# A nanobody against Akkermansia SufE

## The starting interface

The starting design is a 124-residue nanobody set against the cysteine desulfuration protein SufE from Akkermansia.

Target sequence: MDCFEERRQVLLQELAALSGEGALYGFLMRQGEQLPPFAEEWKTEACLLRGCQYRVWLRLELAGGLVRIDADSDSLISRGLMALWVRLFSGLRPGEVLAAETDFLHQGVLGGWLIPSRANALGNMASRIKLGVLRLKQEARKEAAVSGSPSFLPELSLEPVEQGPLRQMEMSGSSCHDDRKQEKEFQR

Starting nanobody: DVQLVESGGGLVQPGGSLRLSCAYSGSIFEPSHMDWYRQAPGKERELVAGIMPVPFLPADSTNYADSVKGRFTISRDSAKNTVYLQMNSLKPEDTAVYYCNAHVRGRPSSYNYWGQGTQVTVSS

Every structure and binding effect described here is a computational prediction, not a measurement. Numbering runs sequentially along each chain, without an antibody scheme.

In the binder's CDR2, F56 lies against target Q31, Q34, L35 and R87, while M52 rests on target L66, R68 and G91. CDR3 reaches the target's W42 and a strand surface carrying R59, E61 and D70. H33 in CDR1 meets target A63, and framework residues touch the target around G64, R93 and P150.

Substitutions are always in the binder. Each variant is built on and compared with the reference, the best design so far, initially the starting nanobody.

## The CDR loops and their footing

Q: Is D35→F + G106→N + S109→H + S110→G predicted to help or harm binding?

A: It harms predicted binding greatly, and no reliable pose emerges. In the reference, the binder's G106 backbone hydrogen-bonds to target W42 and its S110 to target E61, while D35 and S109 only graze the target. Glycine lacks serine's hydroxyl, and asparagine may restrict the loop at 106, but no substitution can be singled out.

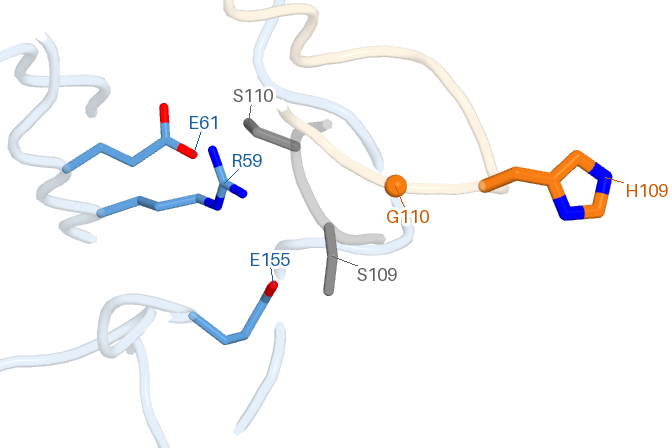
S110→G and S109→H laid onto the reference pose near target R59, E61 and E155, with old side chains gray, new ones orange and target residues blue. Dashes in these pictures mark polar contacts in a single prediction; the description keeps to bonds found in a majority of the models.

Q: Would you estimate that P55→L improves, impairs or maintains binding?

A: It likely impairs it. The CDR2 proline sits against target P36, whereas leucine only brushes target Q34, L35, V86 and R87. The binder's neighboring F56 also loses contact with target L35. Proline's rigid ring may hold the loop in a shape that presents F56 well.

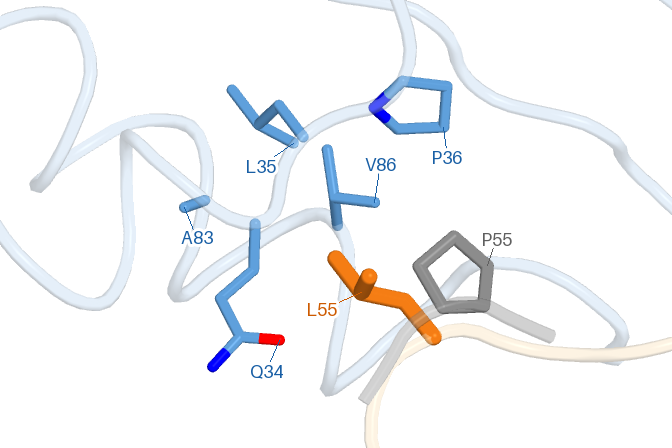
P55→L beside target Q34, L35, P36, A83 and V86.

Q: Does V54→Y + R105→Y + P108→A + S109→D weaken the modelled interaction?

A: Yes, the modelled interaction is much weaker, and the pose moves. The binder's Y105 lies against target E61 and R68 but cannot form arginine's salt bridge to target D70. Its A108 lacks the backbone hydrogen bonds that proline makes to target W42 and R59, and D109 finds no lasting partner. New contacts from binder Y54 to target R7 and R87 apparently cannot compensate.

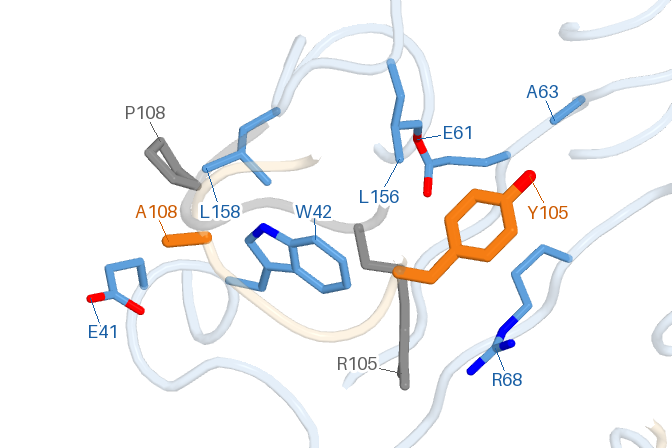
R105→Y and P108→A among target E41, W42, E61, A63 and R68.

Q: How would you classify G50→Y for predicted affinity: enhancing, neutral or detrimental?

A: Strongly detrimental, with no dependable pose predicted. This CDR2 glycine only just reaches target L66. There is probably no room for an aromatic ring, either against the target or within the nanobody. Light contact need not mean free space.

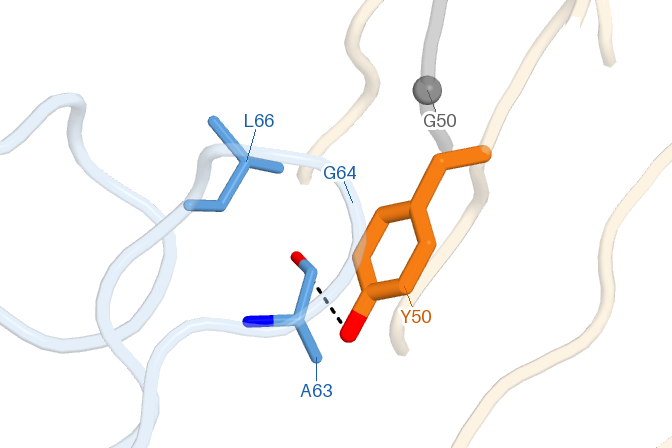
G50→Y near target A63, G64 and L66.

Q: Should V54→I + R105→F + S109→A + N112→S help or harm predicted binding?

A: It harms it severely in the prediction. The binder's F105 settles on target E61, A63 and R68, giving up W42 and the D70 salt bridge. Its I54 reaches target M1 and R7, but A109 and S112 hold no stable contact. The pose shifts, drawing binder P55 off target P36 and binder F56 off target Q31. Losing R105 is again a plausible cause, though not an isolated one.

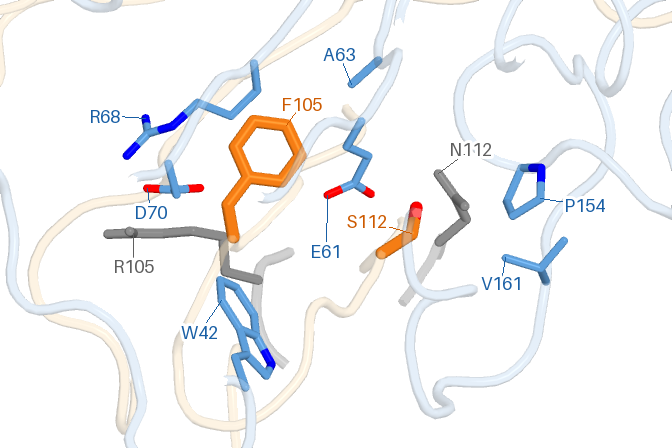
R105→F and N112→S with target W42, E61, A63, R68 and D70.

Q: Is L57→D likely to improve, impair or maintain binding?

A: It likely improves it, and this variant becomes the reference. The CDR2 leucine rests on target R7, while aspartate makes no persistent contact. A negative charge might suit this arginine-rich neighborhood, but the contacts do not explain the gain. Binder Q39, Y99 and W114 also lose their contacts with target G148, P150 and L153, which suggests these are dispensable.

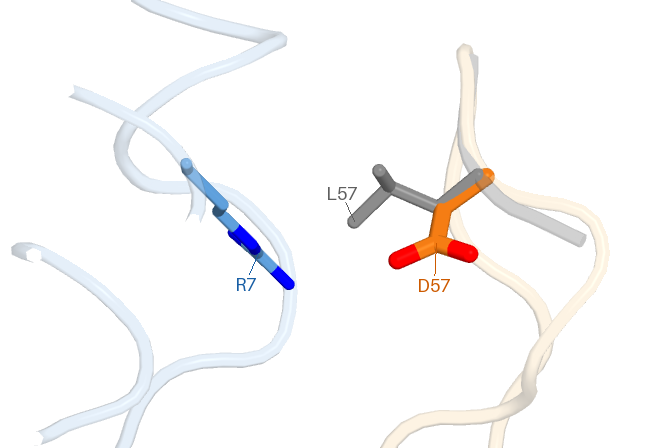
L57→D next to target R7.

## CDR3 and the surface around target W42

Q: In the model, does R105→I + R107→L + P108→I + N112→H loosen the interaction?

A: Yes, the modelled interaction weakens. The binder's I105 still touches target W42 but has no charge to offer D70. In a shifted pose, binder L107 and I108 form backbone hydrogen bonds with target E40, H112 only grazes the target, and G106 loses its bond to target W42. Binder D57 gains a salt bridge to target R7, yet the new arrangement seems a poorer fit overall.

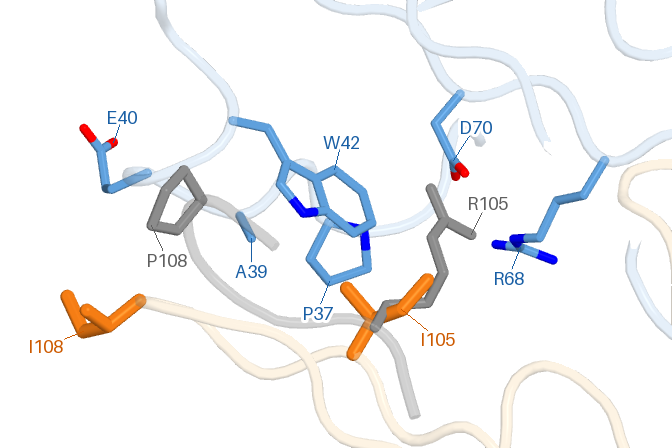
R105→I and P108→I near target A39, E40, W42, R68 and D70, with the old binder laid onto the new pose.

Q: Is the computed effect of F56→T + R105→W + S109→W + S110→V enhancing, neutral or detrimental?

A: Highly detrimental: the computation finds no trustworthy pose. The variant removes the binder's F56 ring, the R105 charge that pairs with target D70, and the S110 hydroxyl that bonds to target E61. It also adds bulk at 109, which has no regular partner. Any of these could contribute.

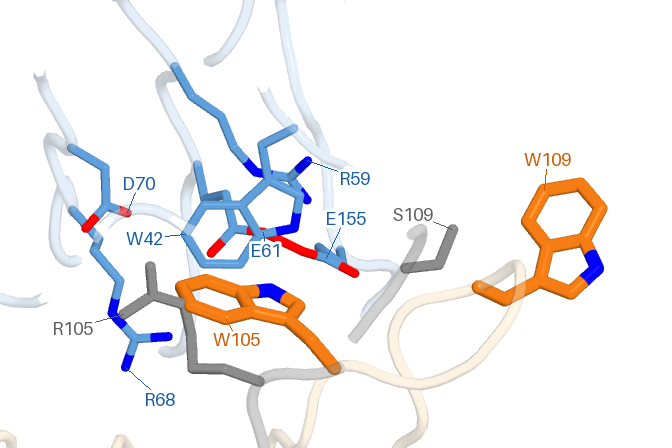
R105→W and S109→W laid onto the reference pose near target W42, R59, E61, R68 and D70.

Q: Does the prediction have M52→S + G106→V + R107→W + N112→S helping or harming binding?

A: Harming it badly, with no credible pose. Serine is probably too short to replace the binder's M52 across target L66, R68 and G91. Branched valine may distort the backbone at 106 that bonds to target W42, and tryptophan removes a positive charge beside target E41. Their separate effects remain unknown.

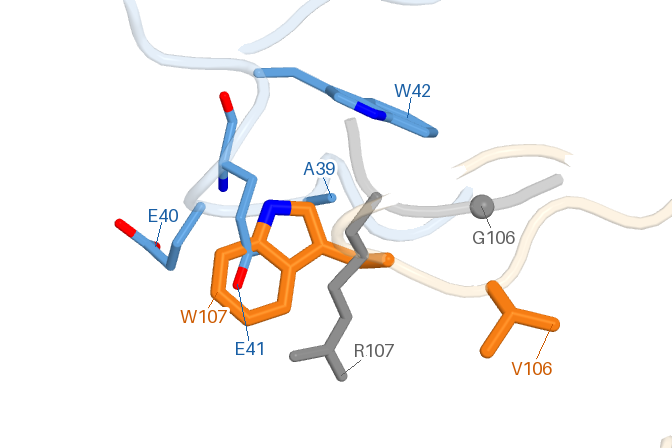
R107→W and G106→V laid onto the reference pose beside target A39, E40, E41 and W42.

Q: What is your estimate for S109→E: improved, impaired or maintained binding?

A: Likely maintained, and the reference stays. The binder's serine has no consistent contact, and glutamate merely skims target R59 without forming a salt bridge. A hydrogen bond appears between binder H103 and target E61 but brings no evident benefit.

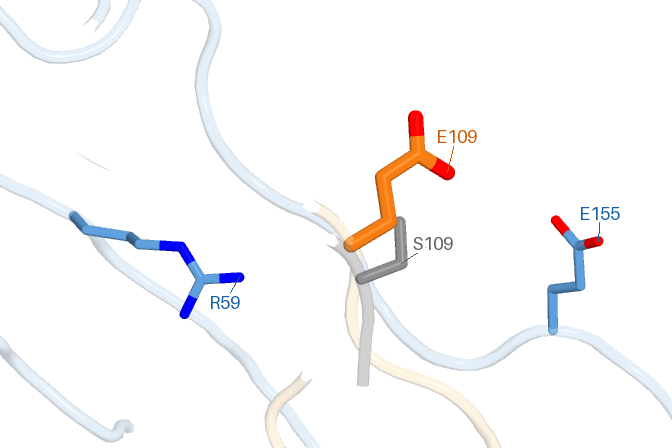
S109→E near target R59 and E155.

## Target A63, E41 and the helical face

Q: Is H33→L + F56→G + H103→D + N112→D expected to weaken the interaction?

A: Yes, a large weakening is expected, and no convincing pose remains. Glycine strips away the binder ring that covers target Q31, Q34, L35 and R87. Both binder histidines that lie against target A63 also go, and aspartate at 103 might repel nearby target E61.

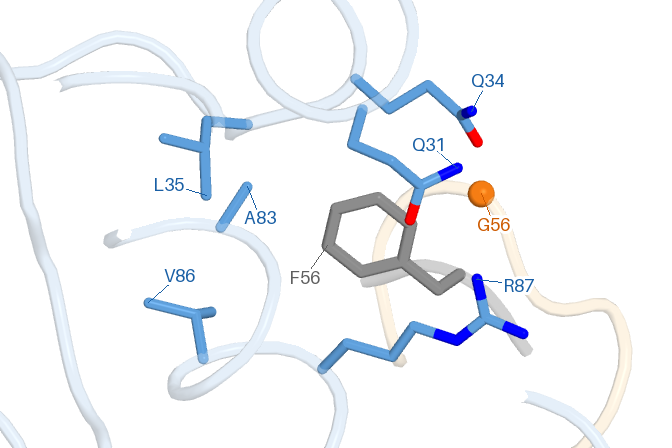
F56→G laid onto the reference pose among target Q31, Q34, L35, A83, V86 and R87.

Q: For modelled affinity, is H33→L + F56→G + R107→G + N112→D enhancing, neutral or detrimental?

A: Very detrimental in the model, again without a reliable pose. Keeping the binder's H103 is not enough when the F56 ring, H33's hydrogen bond to target A63 and R107's contact with target E41 are all removed.

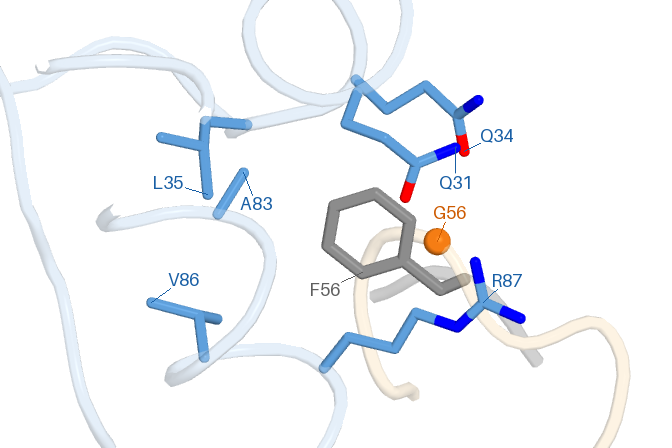
F56→G facing target Q31, Q34, L35, A83, V86 and R87.

Q: Does R107→G alone help or harm computed binding?

A: It harms computed binding. The binder's arginine lies against target E41. Glycine makes its own backbone hydrogen bond to target W42, but binder G106 and P108 lose theirs. The long side chain probably helps keep CDR3 in register, and its charge suits the acidic surroundings.

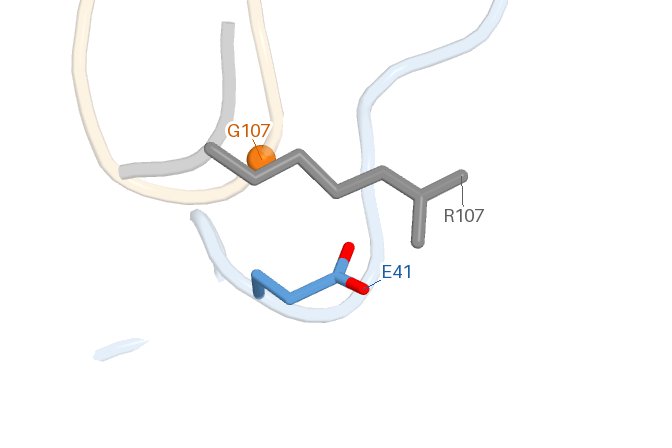
R107→G beside target E41.

Q: Would D57→F be expected to improve, impair or maintain binding?

A: It likely maintains it, so the reference keeps aspartate. The binder's new ring lies against target M1, R7 and R87, where aspartate has no stable partner. These added contacts bring no net gain, and the tie shows that position 57 does not need a negative charge.

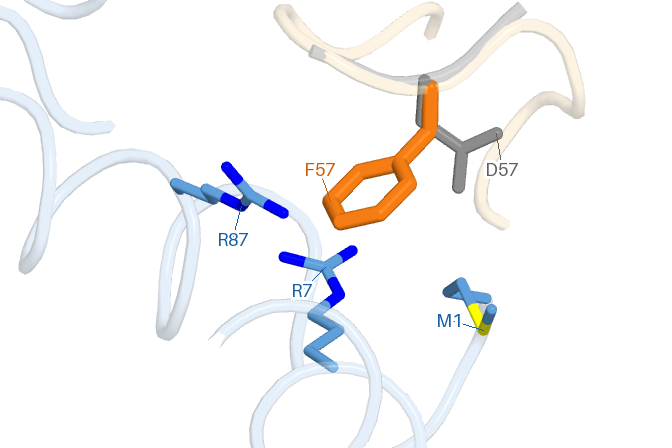
D57→F with target M1, R7 and R87.

Q: Does H33→L + V54→L + F56→G + R107→G weaken the predicted interaction?

A: Yes, the predicted interaction is far weaker, with no dependable pose. The binder's V54 only brushes target R7, S90 and G91, whereas F56 is broadly engaged. R107→G is costly alone, and losing the F56 ring plausibly adds to that, although F56→G is never separated from H33→L.

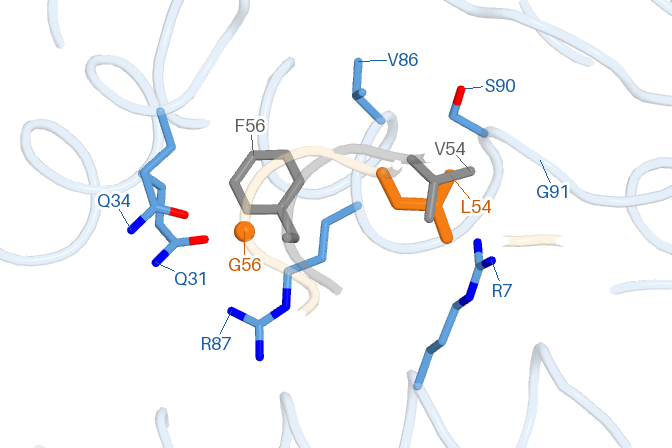
F56→G and V54→L near target R7, Q31, Q34, R87, S90 and G91.

Q: How would you class H33→A + V54→L + D57→F + S109→E for predicted affinity: enhancing, neutral or detrimental?

A: Enhancing in the prediction, and it becomes the reference. The binder's A33 gives up histidine's hydrogen bond and only grazes target A63. Its L54 and E109 touch lightly, while F57 rests on target R7 and R87. Binder M52 trades target G91 for V67, F56 gains target A83, and H103 bonds to target E61, though R105 no longer lies against target R68.

D57→F and S109→E are each neutral alone, so the gain may come from H33→A, V54→L or the combination. A smaller residue at 33 might let the loops seat more closely.

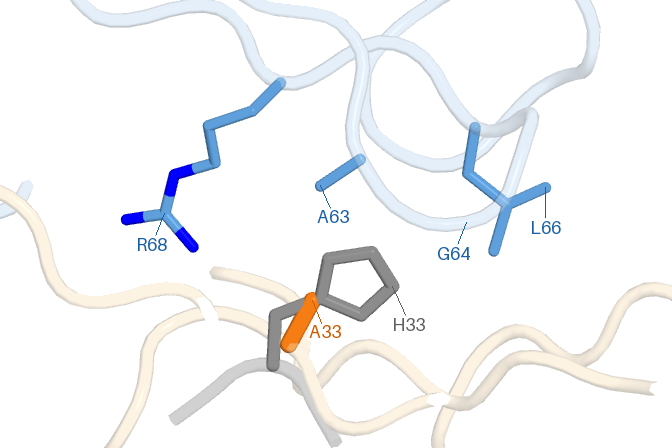
H33→A near target A63, G64, L66 and R68.

## The whole interface

The best design carries H33→A + V54→L + L57→F + S109→E relative to the start. Its predicted binding is far better, and its interface is modelled with confidence.

Final nanobody: DVQLVESGGGLVQPGGSLRLSCAYSGSIFEPSAMDWYRQAPGKERELVAGIMPLPFFPADSTNYADSVKGRFTISRDSAKNTVYLQMNSLKPEDTAVYYCNAHVRGRPESYNYWGQGTQVTVSS

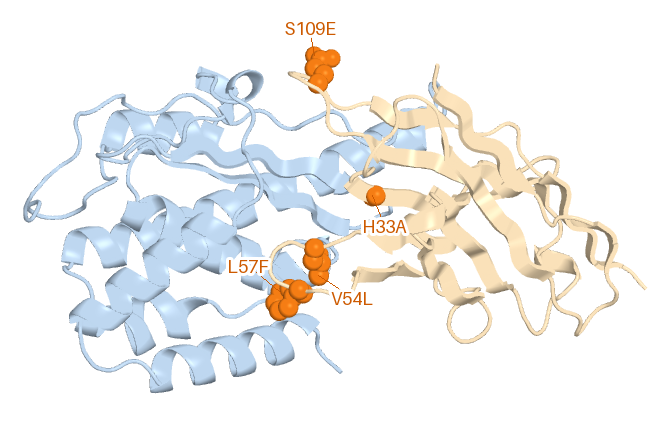
The final complex, with the target pale blue, the binder pale orange and side chains that differ from the start as orange spheres.

The predictions favor a CDR2 with glycine at 50, proline at 55, a long nonpolar M52 over target L66 to R68, and aromatic F56 against the target's helical face. Binder position 57 accepts aspartate or phenylalanine, 33 can be small, and 109 tolerates glutamate.

In CDR3, they favor binder R105 paired with target D70, R107 against target E41, the backbones of G106 and P108 bonded to target W42 and R59, and polar H103 and S110 facing target E61. Binder framework residues S61 and N63 add hydrogen bonds to target R7, G91 and G64.

The predictions argue against bulk at binder position 50, leucine at 55 and glycine at 107. Removing F56, M52 or R105 also looks risky, though that evidence comes only from combined substitutions.